Editing an antibody Fv against a bacterial phosphatidylethanolamine-binding protein

The target is a bacterial phosphatidylethanolamine-binding protein: MTIKSPAFEQNQSIPVLYTCEGDDINPSLVFSDIPENTKSLALIMSDPDAPRGTFTHWLIWNISPELTEIEENEWPEGAEQGLNDGGSLGYMGPCPGQGIHHYHFTLYALSKKLDVNSNIKKEGLEREIETCLIEKAELMGLYRRQN

The starting Fv, with VH and VL each numbered sequentially, is: VH: EVQLVQSGAEVKKPGASVKVSCKASGYTFTRFAMYWVRQAPGQGLEWIGEIVPVSGETNFNEKFKSRATLTVDTSTSTAYLELSSLRSEDTAVYYCARAGRPTYWGQGTLVTVSS VL: DIQMTQSPSSLSASVGDRVTITCKASQNVDFLLAWFQQKPGKAPKGLIYSISLLLSGVPSRFSGSGSGTDFTLTISSLQPEDFATYYCQQSFYTPFTFGQGTKVEIK

Co-folded model of the target and the binder:
Amino acid sequence: MTIKSPAFEQNQSIPVLYTCEGDDINPSLVFSDIPENTKSLALIMSDPDAPRGTFTHWLIWNISPELTEIEENEWPEGAEQGLNDGGSLGYMGPCPGQGIHHYHFTLYALSKKLDVNSNIKKEGLEREIETCLIEKAELMGLYRRQN
Amino acid sequence: EVQLVQSGAEVKKPGASVKVSCKASGYTFTRFAMYWVRQAPGQGLEWIGEIVPVSGETNFNEKFKSRATLTVDTSTSTAYLELSSLRSEDTAVYYCARAGRPTYWGQGTLVTVSS
Amino acid sequence: DIQMTQSPSSLSASVGDRVTITCKASQNVDFLLAWFQQKPGKAPKGLIYSISLLLSGVPSRFSGSGSGTDFTLTISSLQPEDFATYYCQQSFYTPFTFGQGTKVEIK
């Protein structure tokens, strides 16, 4: 299983369009080689470089295993999105307070659909994922504020 | 455009309760947390708590946790603050605010608690 | 709870003056720092979010800067409509907390 973006390469800069300095929308993400027994996908975008530890930018689960791409600025039909650490549901783009931060998009293939509250925290969602995890994959992008 | 329109001023006696409404428009109500702030006369701003409309989940400043109730009606895009066991020091303007980037504020609701 | 300390608590200034207000957080609040303007009898109005990003319709004479624990609001050329009280707010830790305010008055 792999996760990639047509917008940026692994370990490269995330374009400004997808950050607080642009339109603050999710980039396109492409999934390949999803395990055949997968019943749902989940994705967590996180920044481990934040001062309180990991800052949660995006929690999304119950993504259809048939979905091969999340398009730019898309809420996939049937998927649930949780509260990011900025106080809204769904995607919150990179906005590091200082320096270069590492933004991890972790894709999880799960053996069942999840029944969890939309205000679940990253750690709680990870614990639920562990009970039914088939495979995971990661894409990492970088960002530093231009202003 | 984002708008938060609050209910009108209230006058209450000590020991009573008050319920302030906040009607939202111009955005998808269920996608943003709503929080409440108060400002006593001549004083600064004090955060009361927040509610996540899609789940009804709440988080409170410990100072208010025992007396404040936050609810929403998603069918009317309206948030509510109820504050019970009112005291004279609860006299303040109460604001709703939509969380996120950026924050938007309601016009405020004056609650006066006097005997 | 995170304490937000503004300096100064008040200032007097003339139209055209450059005004600088500072805000210090008791702990690092990352980028979750906002500035609000409040006129007497009115609700707070957003000026700046995420340290330095202006809200739509806010004049370019307003700017925000800083990082970590130390933040600054600058008004490059004060206008008559800018006489108000200014608050910083952090939303990185709950409860969300505000600075005590800085009152900008006519000299």

All structures and effects on binding described here are computed predictions, not laboratory measurements.

VH E57Y with VL F92L likely makes a far better binder than the starting design. In CDR-H2, the tyrosine rests against target N119 as the glutamate did, but offers a ring in place of a negative charge. In CDR-L3, the leucine keeps the backbone hydrogen bond to target R52 and the packing against target R52 and F55, while letting go of target P51. No new contact explains the gain, and neither edit can be credited alone. Both carry forward as the running best.

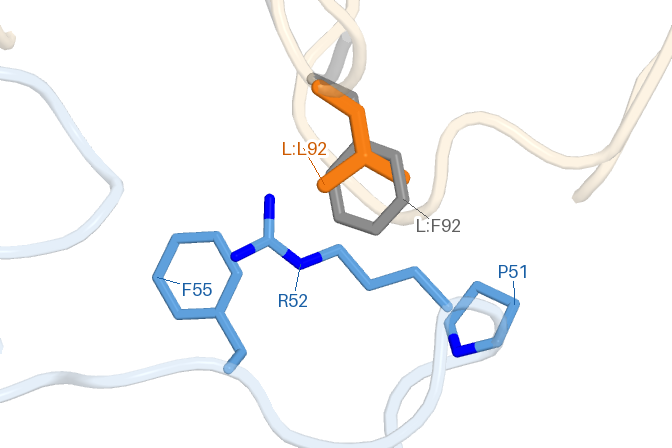
VL F92L beside target P51, R52 and F55, with the old side chain gray, the new one orange and the target's residues blue. In every panel, a dashed line is a polar contact in that particular model; the discussion ignores those that don't recur across predictions.

For VH R31W with VH V54Q, the predicted binding verdict is strongly unfavorable. In CDR-H1, the tryptophan preserves the arginine's contact with target W75 and its main-chain hydrogen bond with target L89. In CDR-H2, the glutamine still touches target S118 and adds a hydrogen bond to it. Elsewhere, VH R101 loses its hydrogen bond to the backbone of target G93, so the pair may disturb how the Fv sits. Neither edit is kept.

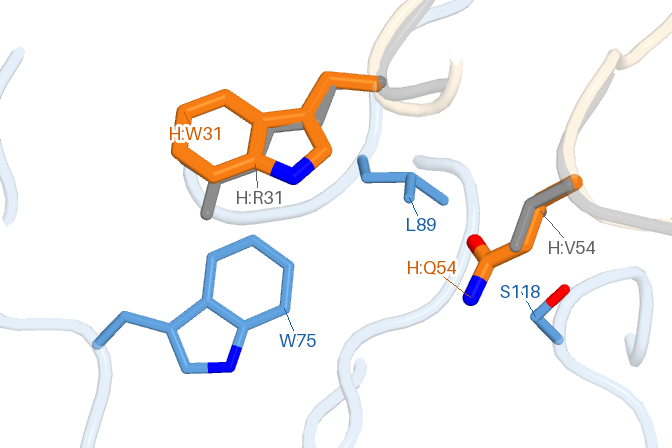
VH R31W and VH V54Q with target W75, L89 and S118.

With VH A99R present, the binder's hold on the target is predicted to tighten. This CDR-H3 alanine only grazes target G87, whereas the arginine lies along target G86 and G87 and hydrogen-bonds to the backbone of target D85 and G86. VH V54 also gains contact with target L89. Glycines leave a loop's main chain exposed, and a longer side chain plausibly helps by reaching it. The edit joins the running best.

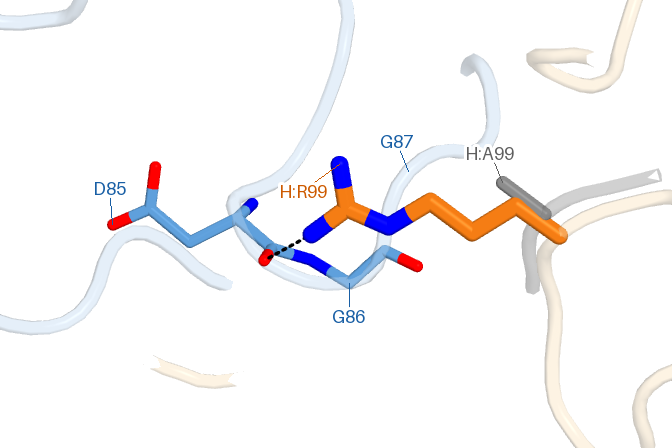
VH A99R with target D85, G86 and G87.

VH F32W is expected to leave binding about as it is. Both aromatic side chains rest on target S88 from CDR-H1, and the larger ring finds no new partner. Phenylalanine seems to supply enough surface already, and it stays.

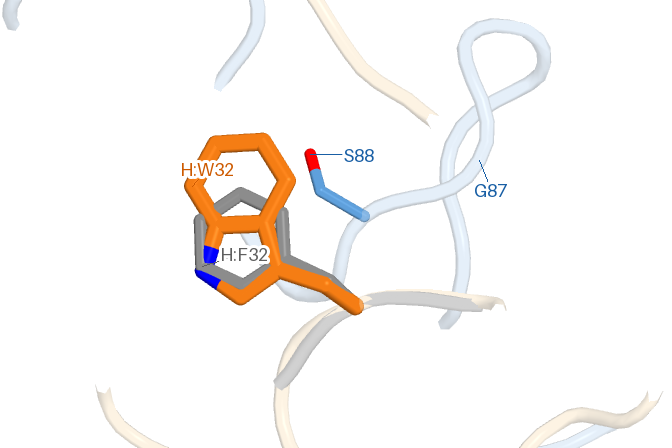
VH F32W with target G87 and S88.

VL L55F gives a binder likely on par with the running best. Neither leucine nor phenylalanine makes lasting contact with the target from this CDR-L2 position, so the added ring presumably has nothing to work against. The edit is not kept.

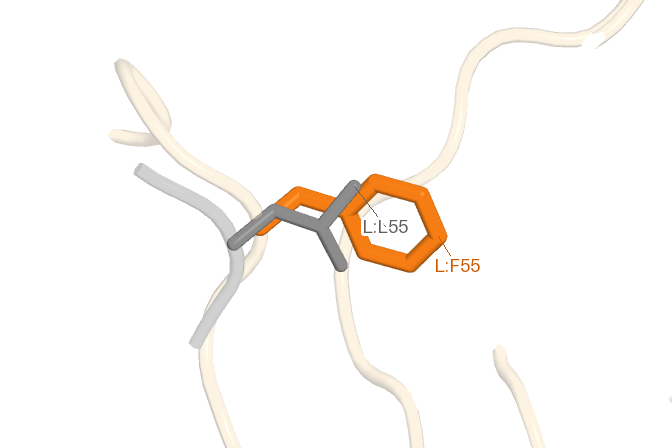
VL L55F, with no target residue near enough to draw.

Looking at VH R101Y, the computed verdict on binding is unfavorable. This CDR-H3 arginine lies against target C20 and M92, forms a salt bridge with target D24 and hydrogen-bonds to the backbone of target G93. Tyrosine keeps target M92 and picks up target G86, but loses the rest. A neutral ring can offer packing, yet it probably cannot replace a charged tip that serves both an acid and the nearby backbone. Arginine stays.

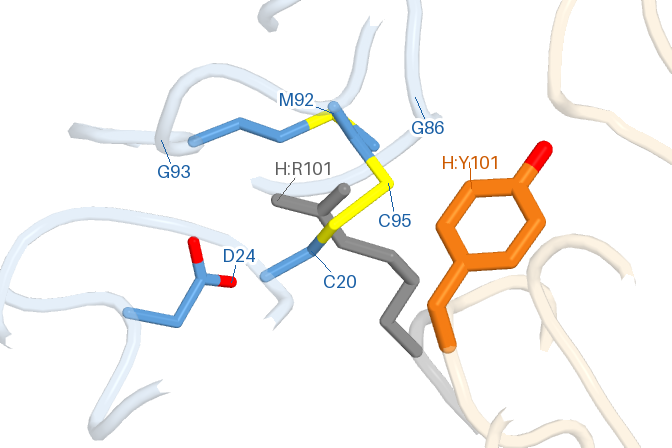
VH R101Y with target C20, D24, G86, M92, G93 and C95.

Given VL D30E and VL L32S together, the modelled hold on the target loosens sharply. Both sit in CDR-L1. The glutamate retains the aspartate's contact with target P51 and its hydrogen bond to the backbone of target G97, and it escapes a close approach to the like-charged target D47. The small, polar serine gives up the leucine's packing against target F55. Farther off, VL L92 loses hold of target R52, and VL S67 loses a hydrogen bond to target Q98. Uncovering the target's phenylalanine is a plausible cause, though this mutant cannot separate the edits. Both are dropped.

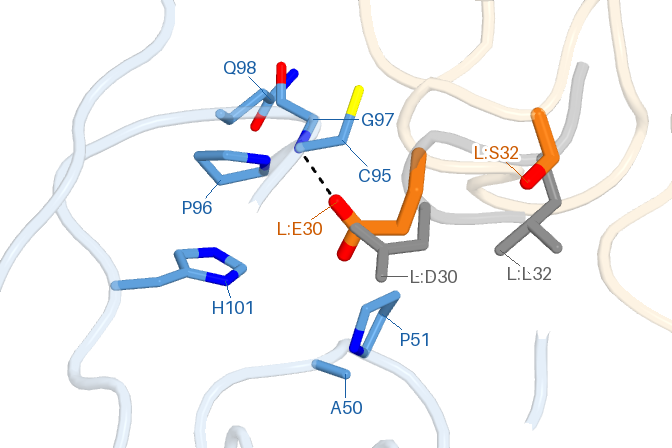
VL D30E and VL L32S with nearby target residues, including P51, G97 and Q98.

VH P102K is expected to improve binding. Neither residue has a stable contact with the target, so the contacts do not explain the gain. Replacing proline frees the backbone and might let CDR-H3 settle more comfortably around its neighbor VH R101, but that is conjecture. The lysine enters the running best.

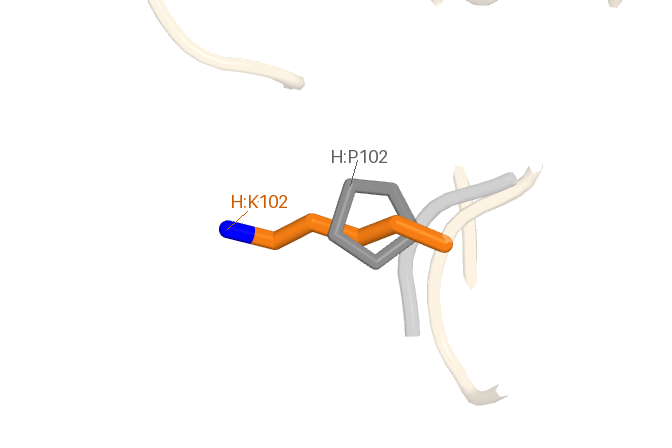
VH P102K, with no target residue near enough to draw.

VH R99Q likely leaves the binder level with the running best. Glutamine stays against target G87 but lacks the arginine's hydrogen bond to the backbone of target D85. That bond therefore looks dispensable, and the earlier gain over alanine may owe more to filling the space beside the loop. The running best keeps its arginine.

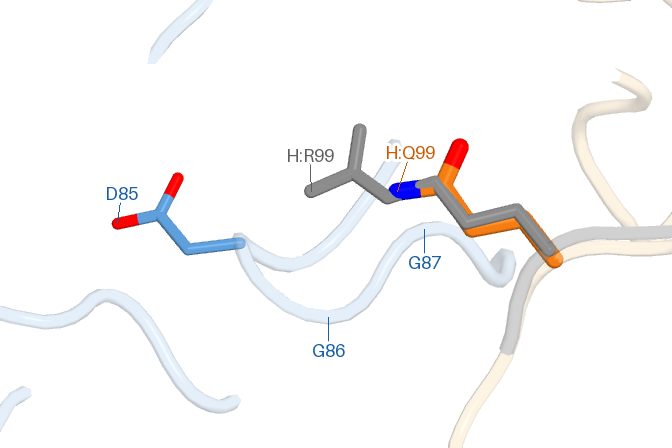
VH R99Q with target D85, G86 and G87.

For VH V54Q with VH R99Q, the predicted binding verdict is neutral. VH Q54 keeps the valine's contact with target L89 but not with target S118, while VH Q99 again touches target G87 without the hydrogen bond. Since VH R99Q alone changes little, VH V54Q appears tolerated too. This casts suspicion on VH R31W in the earlier pair, although the surrounding sequence has changed since then. Neither edit is adopted.

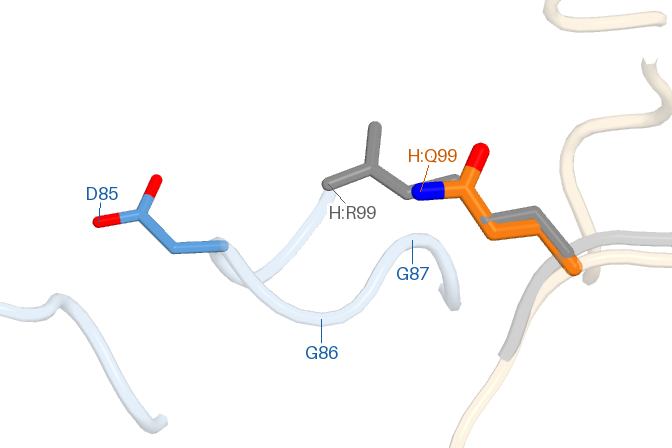
The VH R99Q edit of this pair, with target D85, G86 and G87.

With VH R99E in place, the binder's grip is predicted to hold about steady. Glutamate also forgoes the bond to target D85 and leans on target G87. Positive, neutral and negative side chains now fare alike here, which suggests that reach matters more than charge. The running best is unchanged.

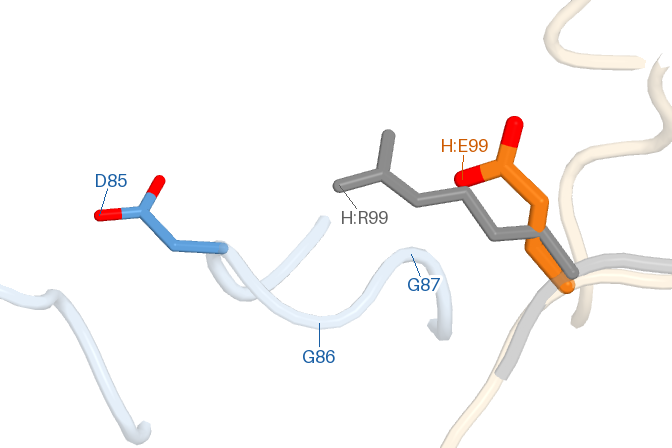
VH R99E with target D85, G86 and G87.

VL N28F is expected to weaken binding. The phenylalanine touches target P51 from CDR-L1 just as the asparagine does, but VL L92 loses both its packing and its backbone hydrogen bond with target R52. The bulky ring may shift this target loop relative to CDR-L3, so an edit that keeps its own contact can still cost a neighbor's. Asparagine stays.

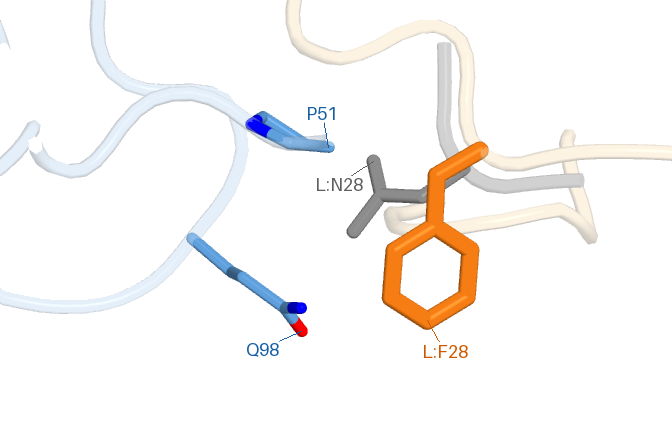
VL N28F with target P51 and Q98.

VH V54S with VL S50V likely makes a far poorer binder than the running best. The VH serine trades packing against target L89 and S118 for a hydrogen bond to the latter. In CDR-L2, the valine keeps the backbone hydrogen bond to target R145 and adds contact with target C95. Lost hydrophobic surface on VH or a poorly fitting branched side chain on VL could be responsible, and the contacts do not decide between them. Both edits are discarded.

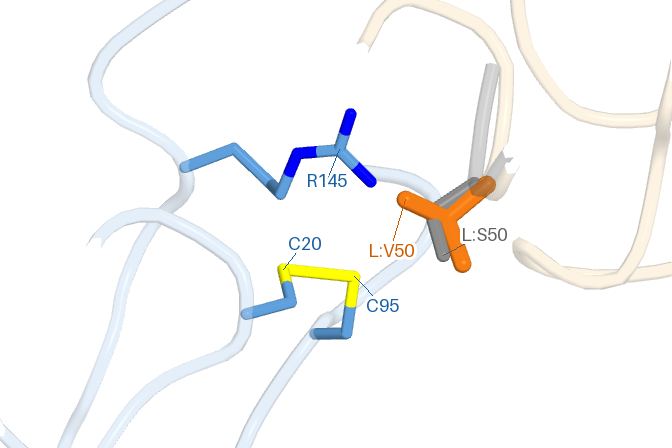
VL S50V with target C20, C95 and R145.

Looking at VL S50Y with VL I51S, the modelled binding verdict is strongly unfavorable. The tyrosine keeps the backbone bond to target R145 and spreads over target C20, M92 and C95. VL I51 only brushes target G97 and R145, and its replacement brushes just the latter. Meanwhile, VH R101 loses its packing against target C20 and M92 and its hydrogen bond to target G93. The tyrosine appears to compete for the arginine's patch, though the serine may also alter the loop. Neither edit is kept.

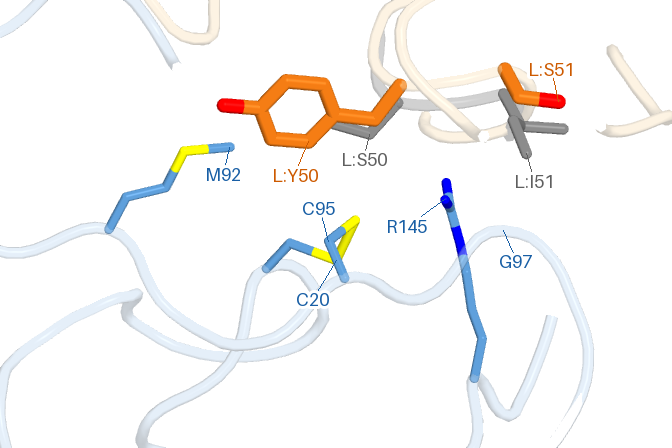
VL S50Y and VL I51S with target C20, M92, C95, G97 and R145.

When VH F32T is present, the binder's hold is predicted to loosen. Threonine replaces the ring's packing against target S88 with a hydrogen bond to the same residue. Since tryptophan is tolerated here, a broad surface seems worth more than a polar bond that must compete with water. Phenylalanine stays.

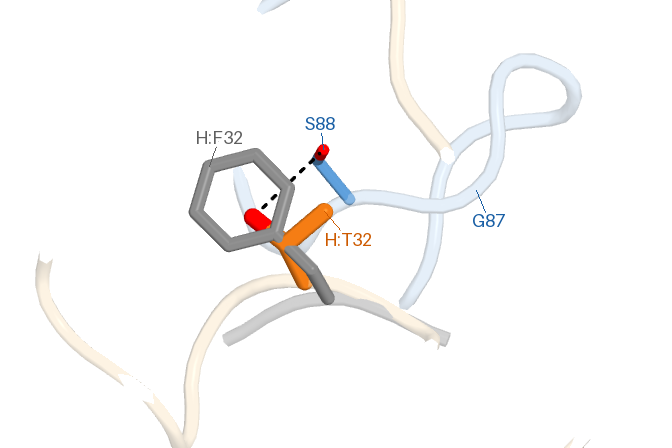
VH F32T with target G87 and S88.

The overall best design carries VH E57Y, VH A99R, VH P102K and VL F92L. It is predicted to bind far better than the start, and its interface is modelled with confidence. Its sequence is: VH: EVQLVQSGAEVKKPGASVKVSCKASGYTFTRFAMYWVRQAPGQGLEWIGEIVPVSGYTNFNEKFKSRATLTVDTSTSTAYLELSSLRSEDTAVYYCARRGRKTYWGQGTLVTVSS VL: DIQMTQSPSSLSASVGDRVTITCKASQNVDFLLAWFQQKPGKAPKGLIYSISLLLSGVPSRFSGSGSGTDFTLTISSLQPEDFATYYCQQSLYTPFTFGQGTKVEIK

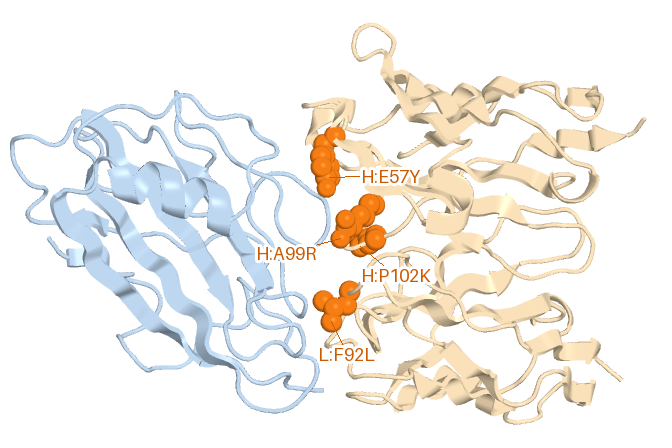
The whole final complex, with the target pale blue, the binder pale orange and the side chains that differ from the start as orange spheres.

On VH, the predictions favor arginine at 101, where it joins a salt bridge to target D24 with packing against target C20 and M92 and a bond to the backbone of target G93. They favor an aromatic ring at VH 32 over target S88, and a side chain longer than alanine at VH 99 beside target G87, with charge mattering little. Lysine is preferred to proline at VH 102 for reasons the contacts do not show. VH Y57 and VL L92 are supported only as a pair. Main-chain bonds from VH R31 and A33 to target L89 and G87 appear in both the starting and final designs.

On VL, the favored design covers target F55 with the hydrophobic F31, L32 and L92, of which F31 is never varied. It also keeps the backbone bond from VL L92 to target R52. The predictions argue against a bulky ring at VL 28. More tentatively, because these edits come in pairs, they argue against enlarging VL S50, placing tryptophan at VH 31, or shrinking VL L32 or VH V54 to serine. Across the site, they disfavor adding a contact at the expense of established packing or of existing bonds to target R52 and G93.